The target is the bacterial endoribonuclease YoeB.

Target sequence: MRNILLDIQAVEDLKWWIQQDKRIALKTMELIETLPDNPFTGKGKPEMLRFNLSGFWSRRITQEHRLVYEVKDDYIRVVSCRYHYRK

Starting minibinder sequence: MKKKKIEIVFSKEQFRGLIALLAFLPESKSPEGEKLMEKVLESIKKGDAEKFIEYMQEVFKFARKKNAKNLSRAMVLIFNLLEEIEEELKKQ

Modelled complex:
Amino acid sequence: MRNILLDIQAVEDLKWWIQQDKRIALKTMELIETLPDNPFTGKGKPEMLRFNLSGFWSRRITQEHRLVYEVKDDYIRVVSCRYHYRK
Amino acid sequence: MKKKKIEIVFSKEQFRGLIALLAFLPESKSPEGEKLMEKVLESIKKGDAEKFIEYMQEVFKFARKKNAKNLSRAMVLIFNLLEEIEEELKKQ
Repeated sequence: MRNILLDIQAVEDLKWWIQQDKRIALKTMELIETLPDNPFTGKGKPEMLRFNLSGFWSRRITQEHRLVYEVKDDYIRVVSCRYHYRK
Repeated sequence: MKKKKIEIVFSKEQFRGLIALLAFLPESKSPEGEKLMEKVLESIKKGDAEKFIEYMQEVFKFARKKNAKNLSRAMVLIFNLLEEIEEELKKQ
């Protein structure tokens, strides 16, 4: 079973949600928590990112925010969990 | 001498425990709690395993001081993580 690794941006995004909106923080945590068991299926309509990005996936947290992660052999790398709505 | 970075990784249960502890810190409405959260997150970002251990021990002391009984399982899970990290550090 894969472990979870948090990239720098994911750590900053989690901090943002914990401080600003605990409901989104909790929803994001629940999505991340499922990744070791089910990296390719489940809530948030997981989809592989386009443009030839092998191993990168996205799940919907909200309409504006996405959970982006990379599936590696030994772990799930959580890349970000606060979309950039624009910028 | 620079220390080698260790990527801190979490099982799903450890991740849940980490988030429970981190969310508790700002709820205390204490500058101490907020500062601890920032220190823990910075140590994760930098892969500074020794500082992560140090700061998580401070988080345990803080949670006990605040009588946060609902965090006992999270503290056990993170304590096990700290032991795993200490073993990894000994291999260096």

Every structure here is computed rather than measured, and each effect on binding is a prediction drawn from how a model rates the interface.

## Design 1: Position 45

What does K45R, in the binder's second helix, do to binding?

Prediction: It is predicted to impair binding. The binder's Lys45 lies against the target's Ile8, Val11 and Glu12 and forms a salt bridge with Glu12. Arginine keeps the positive charge, yet the model can no longer place the binder with confidence. Charge alone seems insufficient, and arginine's broader tip may fit poorly.

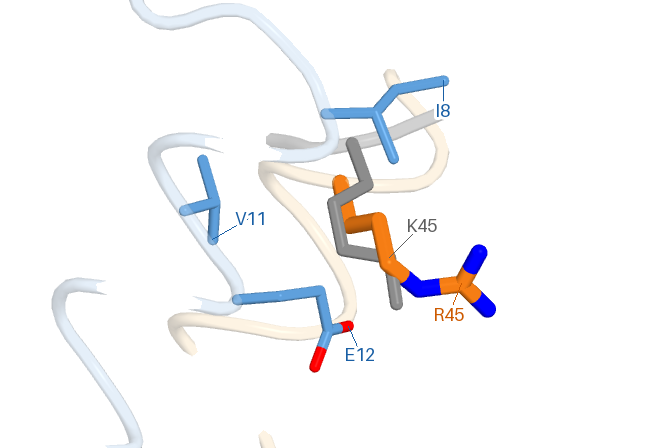
K45R beside the target's Ile8, Val11 and Glu12, with the old side chain gray, the new one orange and target residues blue. Here and below, any dashes link polar atoms that lie close in one sampled model; some don't hold up in repeat predictions, and the text doesn't count them.

## Design 2: Position 41

How does L41A, one turn earlier in that helix, fare?

Prediction: It scores above the starting design. The binder's Leu41 rests on the target's Val11 and Lys15, which alanine only grazes. However, the binder's Met37 now reaches Lys15 and its Ile44 reaches Val11, so the smaller side chain may let the helix settle more snugly. L41A is carried forward.

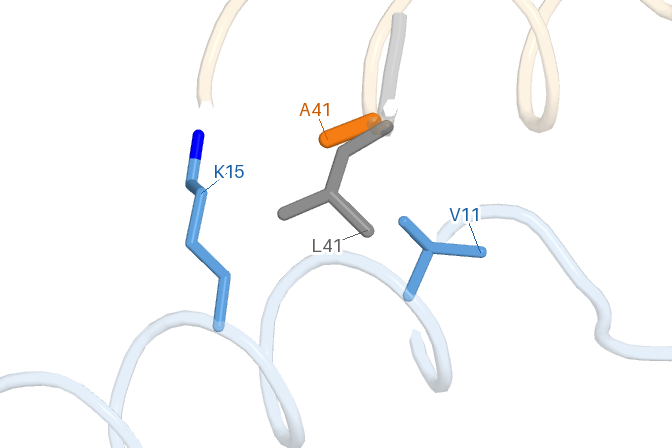
L41A with the target's Val11 and Lys15.

## Design 3: Position 11

What happens with S11L, just before the binder's first helix?

Prediction: The mutation is predicted to be very damaging. The binder's Ser11 only brushes the target's Asn3 and Ile4, but with leucine no reliable complex emerges. Such light contacts do not explain the loss. Serines often cap the start of a helix, a job leucine cannot do.

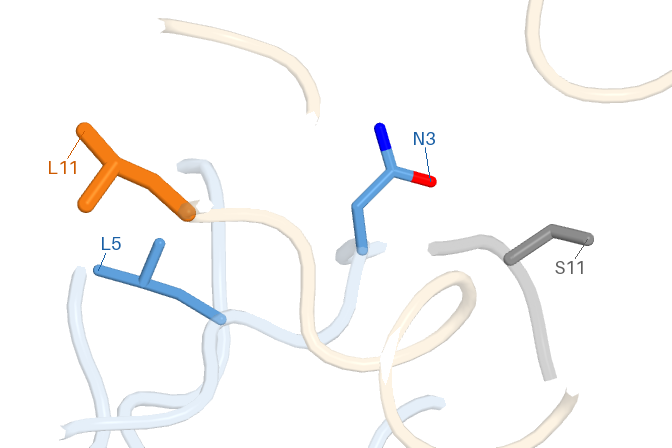
S11L laid onto the earlier pose, with the target's Asn3 and Leu5.

## Design 4: Positions 8, 37 and 38

How do I8N in the binder's opening loop and M37F and E38R in its second helix fare together?

Prediction: They score far below the best design so far, and the binder's placement becomes uncertain. Before the change, its Ile8 grazes the target's Ile4 and Leu5, its Met37 contacts Lys15, Ile18 and Gln19, and its Glu38 forms a salt bridge with Lys15. Arginine would turn that attraction into repulsion, but the rigid ring at 37 or the polar group at 8 could also be responsible.

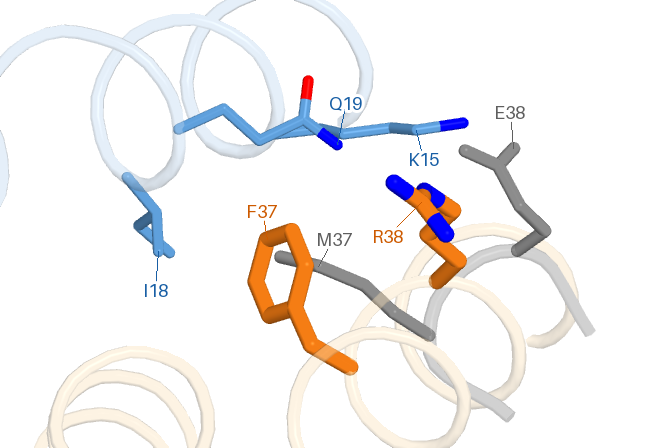
M37F and E38R with the target's Lys15, Ile18 and Gln19.

## Design 5: Positions 7, 9 and 15

What comes of combining E7D and V9I in the opening loop with F15Y in the first helix?

Prediction: The trio is predicted to impair binding severely, leaving no dependable pose. The binder's Glu7 lies on the target's Leu5, and its Val9 on Asn3 and Leu5. Its Phe15 sits among the target's Ile4, Leu6, Leu14, Met29 and Ile32. Burying tyrosine's hydroxyl in that greasy pocket could be costly, though this design cannot single out a cause.

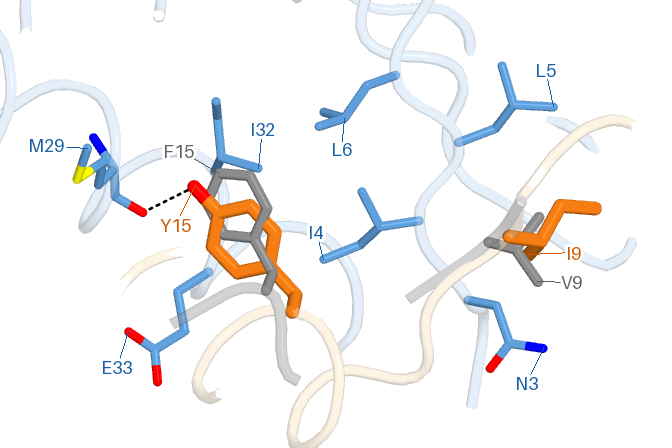
F15Y and V9I with the target's Asn3, Ile4, Leu5, Leu6, Met29, Ile32 and Glu33.

## Design 6: Position 45

What is the effect of K45I in the second helix?

Prediction: It is far inferior by the score, and the model finds no convincing pose. Isoleucine might seem to suit the target's Ile8 and Val11, but it offers nothing to Glu12. Together with the arginine result, this suggests that the site prefers a slim side chain with a polar tip.

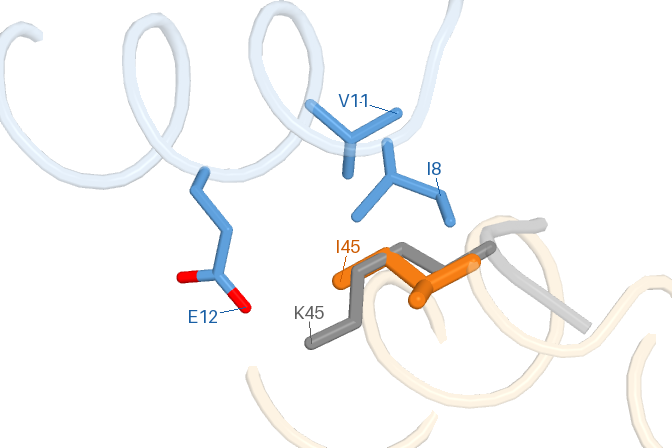
K45I with the target's Ile8, Val11 and Glu12.

## Design 7: Position 15

How does the first helix take F15S?

Prediction: Predicted binding falls sharply, and the binder has no well-defined placement. Serine is small and polar, so it would leave the hydrophobic pocket around the target's Leu6, Leu14 and Ile32 largely empty. This lone mutation supports the idea that the binder's Phe15 is an anchor.

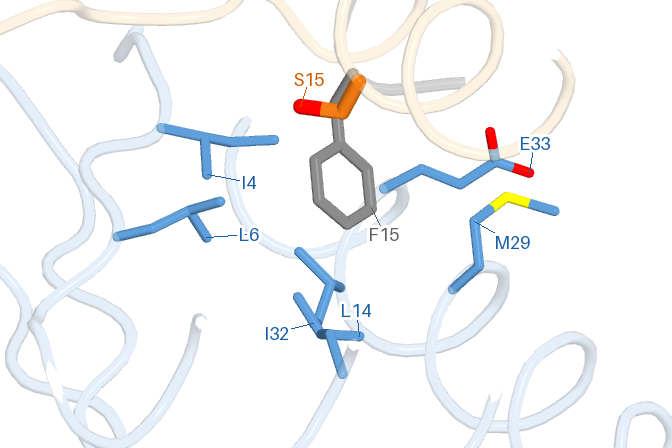
F15S laid onto the earlier pose, with the target's Ile4, Leu6, Leu14, Met29, Ile32 and Glu33.

## Design 8: Position 19

What does I19V do, one turn further along the first helix?

Prediction: It is predicted to improve binding. The binder's Ile19 touches the target's Ile18 and Met29, while valine, one carbon smaller, keeps only Met29. Elsewhere, the binder's Glu34 gains a hydrogen bond to the target's Gln19. Trimming the side chain may allow a small, favorable adjustment. I19V joins L41A in the best design so far.

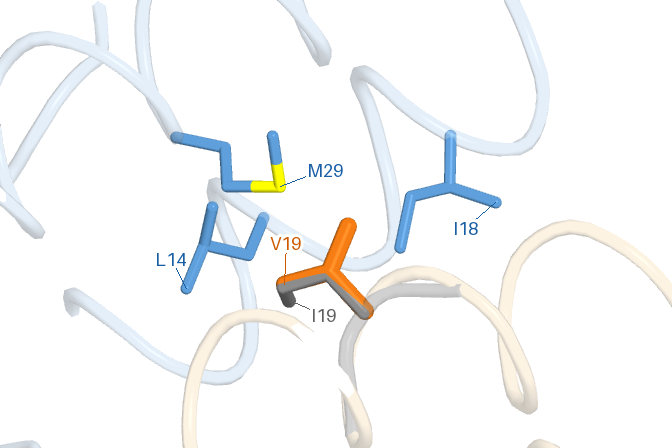
I19V with the target's Leu14, Ile18 and Met29.

## Design 9: Position 26

How does P26K, late in the first helix, fare?

Prediction: It scores far below the best design so far. The binder's Pro26 rests on the target's Ile18, and with lysine the model cannot settle on a complex. That one contact does not explain so large a change. Replacing rigid proline may alter the local backbone, with effects that depend on nearby residues.

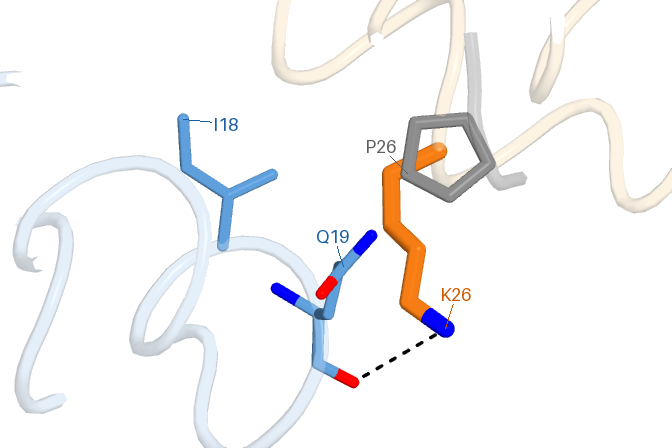
P26K with the target's Ile18 and Gln19.

## Design 10: Positions 9, 20 and 26

What happens when V9L in the opening loop accompanies A20L and P26K in the first helix?

Prediction: The combination is predicted to be highly advantageous. The binder's Leu9 keeps valine's contacts with the target's Asn3 and Leu5. Its Leu20 lightly touches the target's Leu26 and Met29, where alanine had no consistent contact, and its Lys26 reaches both Ile18 and Gln19. The binder's Leu22 also picks up Ile18, while its Met37 lets go of Lys15 and Ile18.

P26K scores poorly alone, so its setting evidently matters, but neither leucine can be credited individually. All three mutations are carried forward.

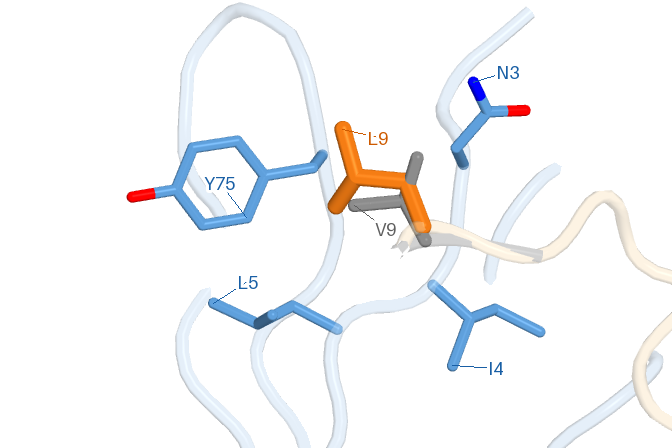
V9L with the target's Asn3, Ile4, Leu5 and Tyr75.

## Design 11: Position 10

What is the effect of F10I in the opening loop?

Prediction: It is predicted to weaken binding greatly, with no trustworthy pose remaining. The binder's Phe10 makes a backbone hydrogen bond with the target's Ile4 and leans on Leu6. Isoleucine has the same backbone groups, so the ring itself may help hold the loop in position.

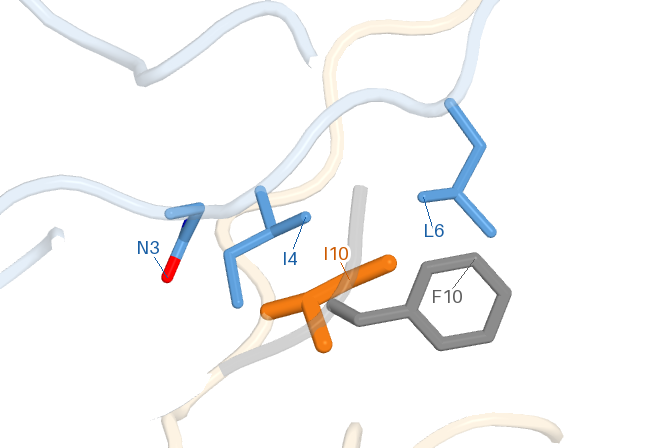
F10I laid onto the earlier pose, with the target's Asn3, Ile4 and Leu6.

## Design 12: Positions 11 and 12

How do S11N and K12E, where the first helix begins, fare together?

Prediction: The pair is far inferior by the score. Beforehand, the binder's Ser11 skims the target's Asn3 and Ile4, and its Lys12 contacts Met1, Glu33 and Asp37, forming a salt bridge with Asp37. Afterward, the binder adopts a different pose, and neither new residue holds a consistent contact. Glutamate facing two acidic residues is a plausible cause, although S11N may contribute.

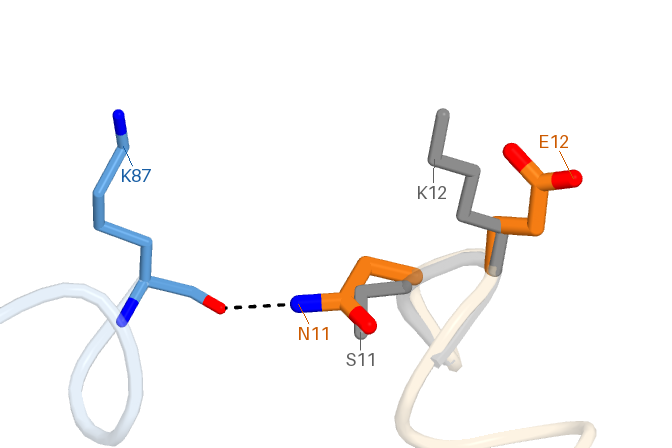
K12E and S11N with the target's Lys87, the old binder laid onto the new pose.

## Design 13: Position 45

What does K45N do in the second helix?

Prediction: It scores below the best design so far. Asparagine still touches the target's Ile8 and Val11 and removes a positive charge from near Lys15, but the salt bridge with Glu12 becomes a hydrogen bond. Across all three substitutions, lysine's combination of a slender chain and a charged tip appears to fit best.

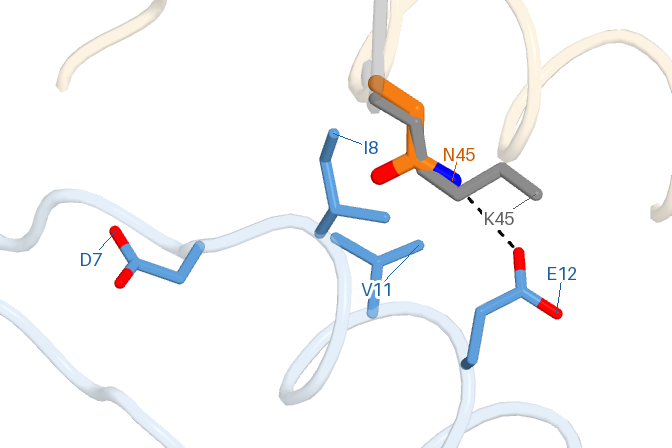
K45N with the target's Asp7, Ile8, Val11 and Glu12.

## Design 14: Positions 10 and 38

What comes of pairing F10T in the opening loop with E38D in the second helix?

Prediction: Together they are predicted to be very damaging, and the pose becomes unreliable. Threonine removes the ring that lies on the target's Leu6. Aspartate keeps the charge of the binder's Glu38, but may be too short for its salt bridge with the target's Lys15 and hydrogen bond to Gln19. Either could account for the drop.

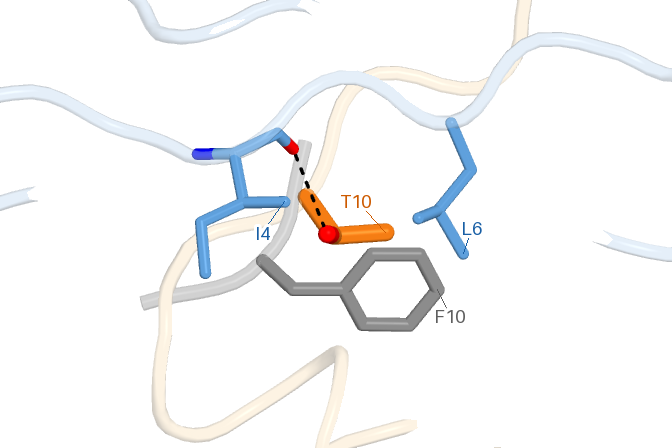
F10T with the target's Ile4 and Leu6.

## Design 15: Positions 26 and 27

How do K26I and E27Y, late in the first helix, fare?

Prediction: They score far below the best design so far. The binder's residue 26 trades the target's Ile18 and Gln19 for Lys22. Its Tyr27 gives up glutamate's salt bridge with Lys22 and only grazes the target's Leu26.

The changes spread along the helix. The binder's Phe15 and Arg16 gain packing against the target's Glu33 but lose Leu14 and Met29 respectively, and its Leu22 loses Ile18. The helix seems to shift off its hydrophobic seat, and either mutation could be responsible.

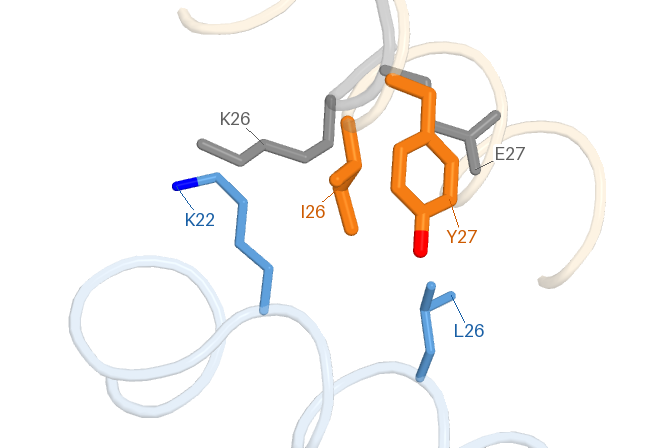
K26I and E27Y with the target's Lys22 and Leu26, the old binder laid onto the new pose.

## Design 16: Position 34

What happens with E34K in the second helix?

Prediction: It is predicted to impair binding substantially. By now the binder's Glu34 only brushes the target's Gln19, and lysine makes no lasting contact. So small a difference does not explain the result, though repulsion from the target's Lys15 and Lys22 might contribute.

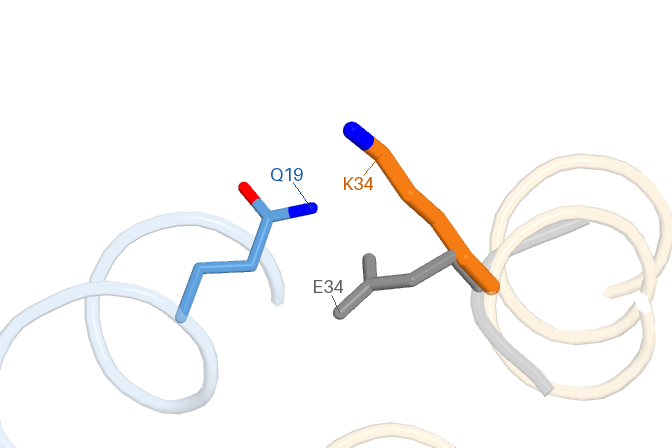
E34K with the target's Gln19.

## Design 17: Positions 7 and 23

How do E7D in the opening loop and A23I in the first helix fare together?

Prediction: The pair is superior by the score. The binder's Asp7 rests on the target's Leu5, as glutamate did. Where its Ala23 hardly reaches the target's Ile18, isoleucine fits against Ile18, Lys22 and Leu26, although the binder's Phe10 loses contact with Leu6. The added hydrophobic packing is a plausible source of the gain, but neither mutation is tested alone. Both are kept.

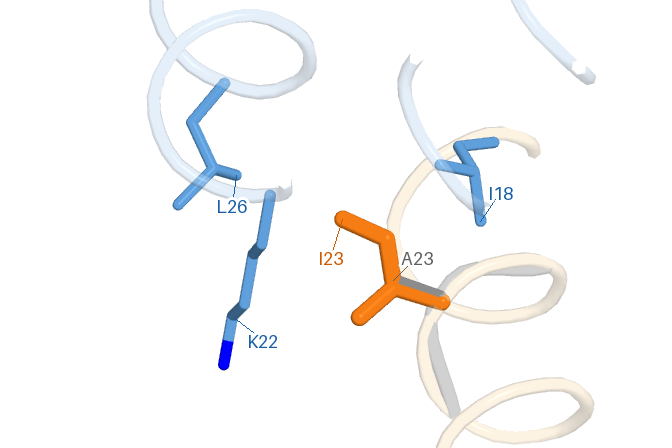
A23I with the target's Ile18, Lys22 and Leu26.

## What the predictions favor

The best design overall carries E7D, V9L, I19V, A20L, A23I, P26K and L41A. It scores far above the starting design, and its interface is predicted with confidence.

Final sequence: MKKKKIDILFSKEQFRGLVLLLIFLKESKSPEGEKLMEKVAESIKKGDAEKFIEYMQEVFKFARKKNAKNLSRAMVLIFNLLEEIEEELKKQ

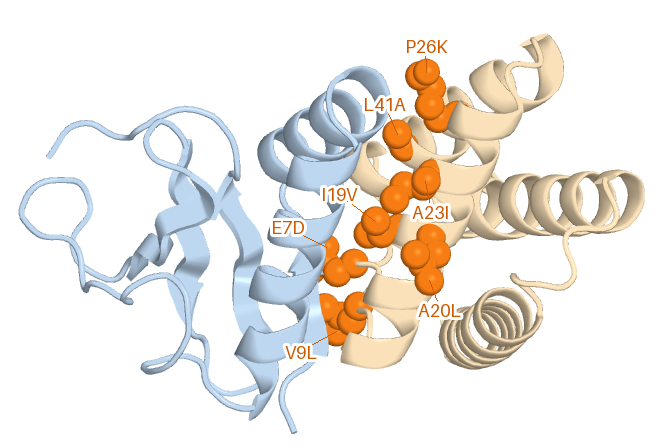
The final complex, with the target pale blue, the binder pale orange and side chains that differ from the start as orange spheres.

At the center, the predictions favor Phe15 in the hydrophobic pocket formed by the target's Ile4, Leu6, Leu14, Met29 and Ile32. Beside it, the binder's loop runs along the target's first strand, with Leu9 on Asn3 and Leu5 and the backbone of Phe10 bonded to Ile4.

Hydrophobic size needs matching to each site. The smaller Val19 and Ala41 are preferred on the binder, facing the target's Met29 and Val11 respectively. Its larger Leu20 and Ile23, each introduced alongside other mutations, suit the surface around the target's Leu26.

Around this core, the favored design pairs opposite charges. The binder's Lys12, Arg16 and Lys45 meet the target's Asp37, Glu33 and Glu12, while its Glu27 and Glu38 meet the target's Lys22 and Lys15.

On the binder, the predictions argue against removing the ring at 10 or 15, putting leucine at 11, replacing Lys45, or introducing Lys26 without its accompanying mutations. They also disfavor every design that reverses a charge, whether at 12, 34 or 38, though only the reversal at 34 is tested alone.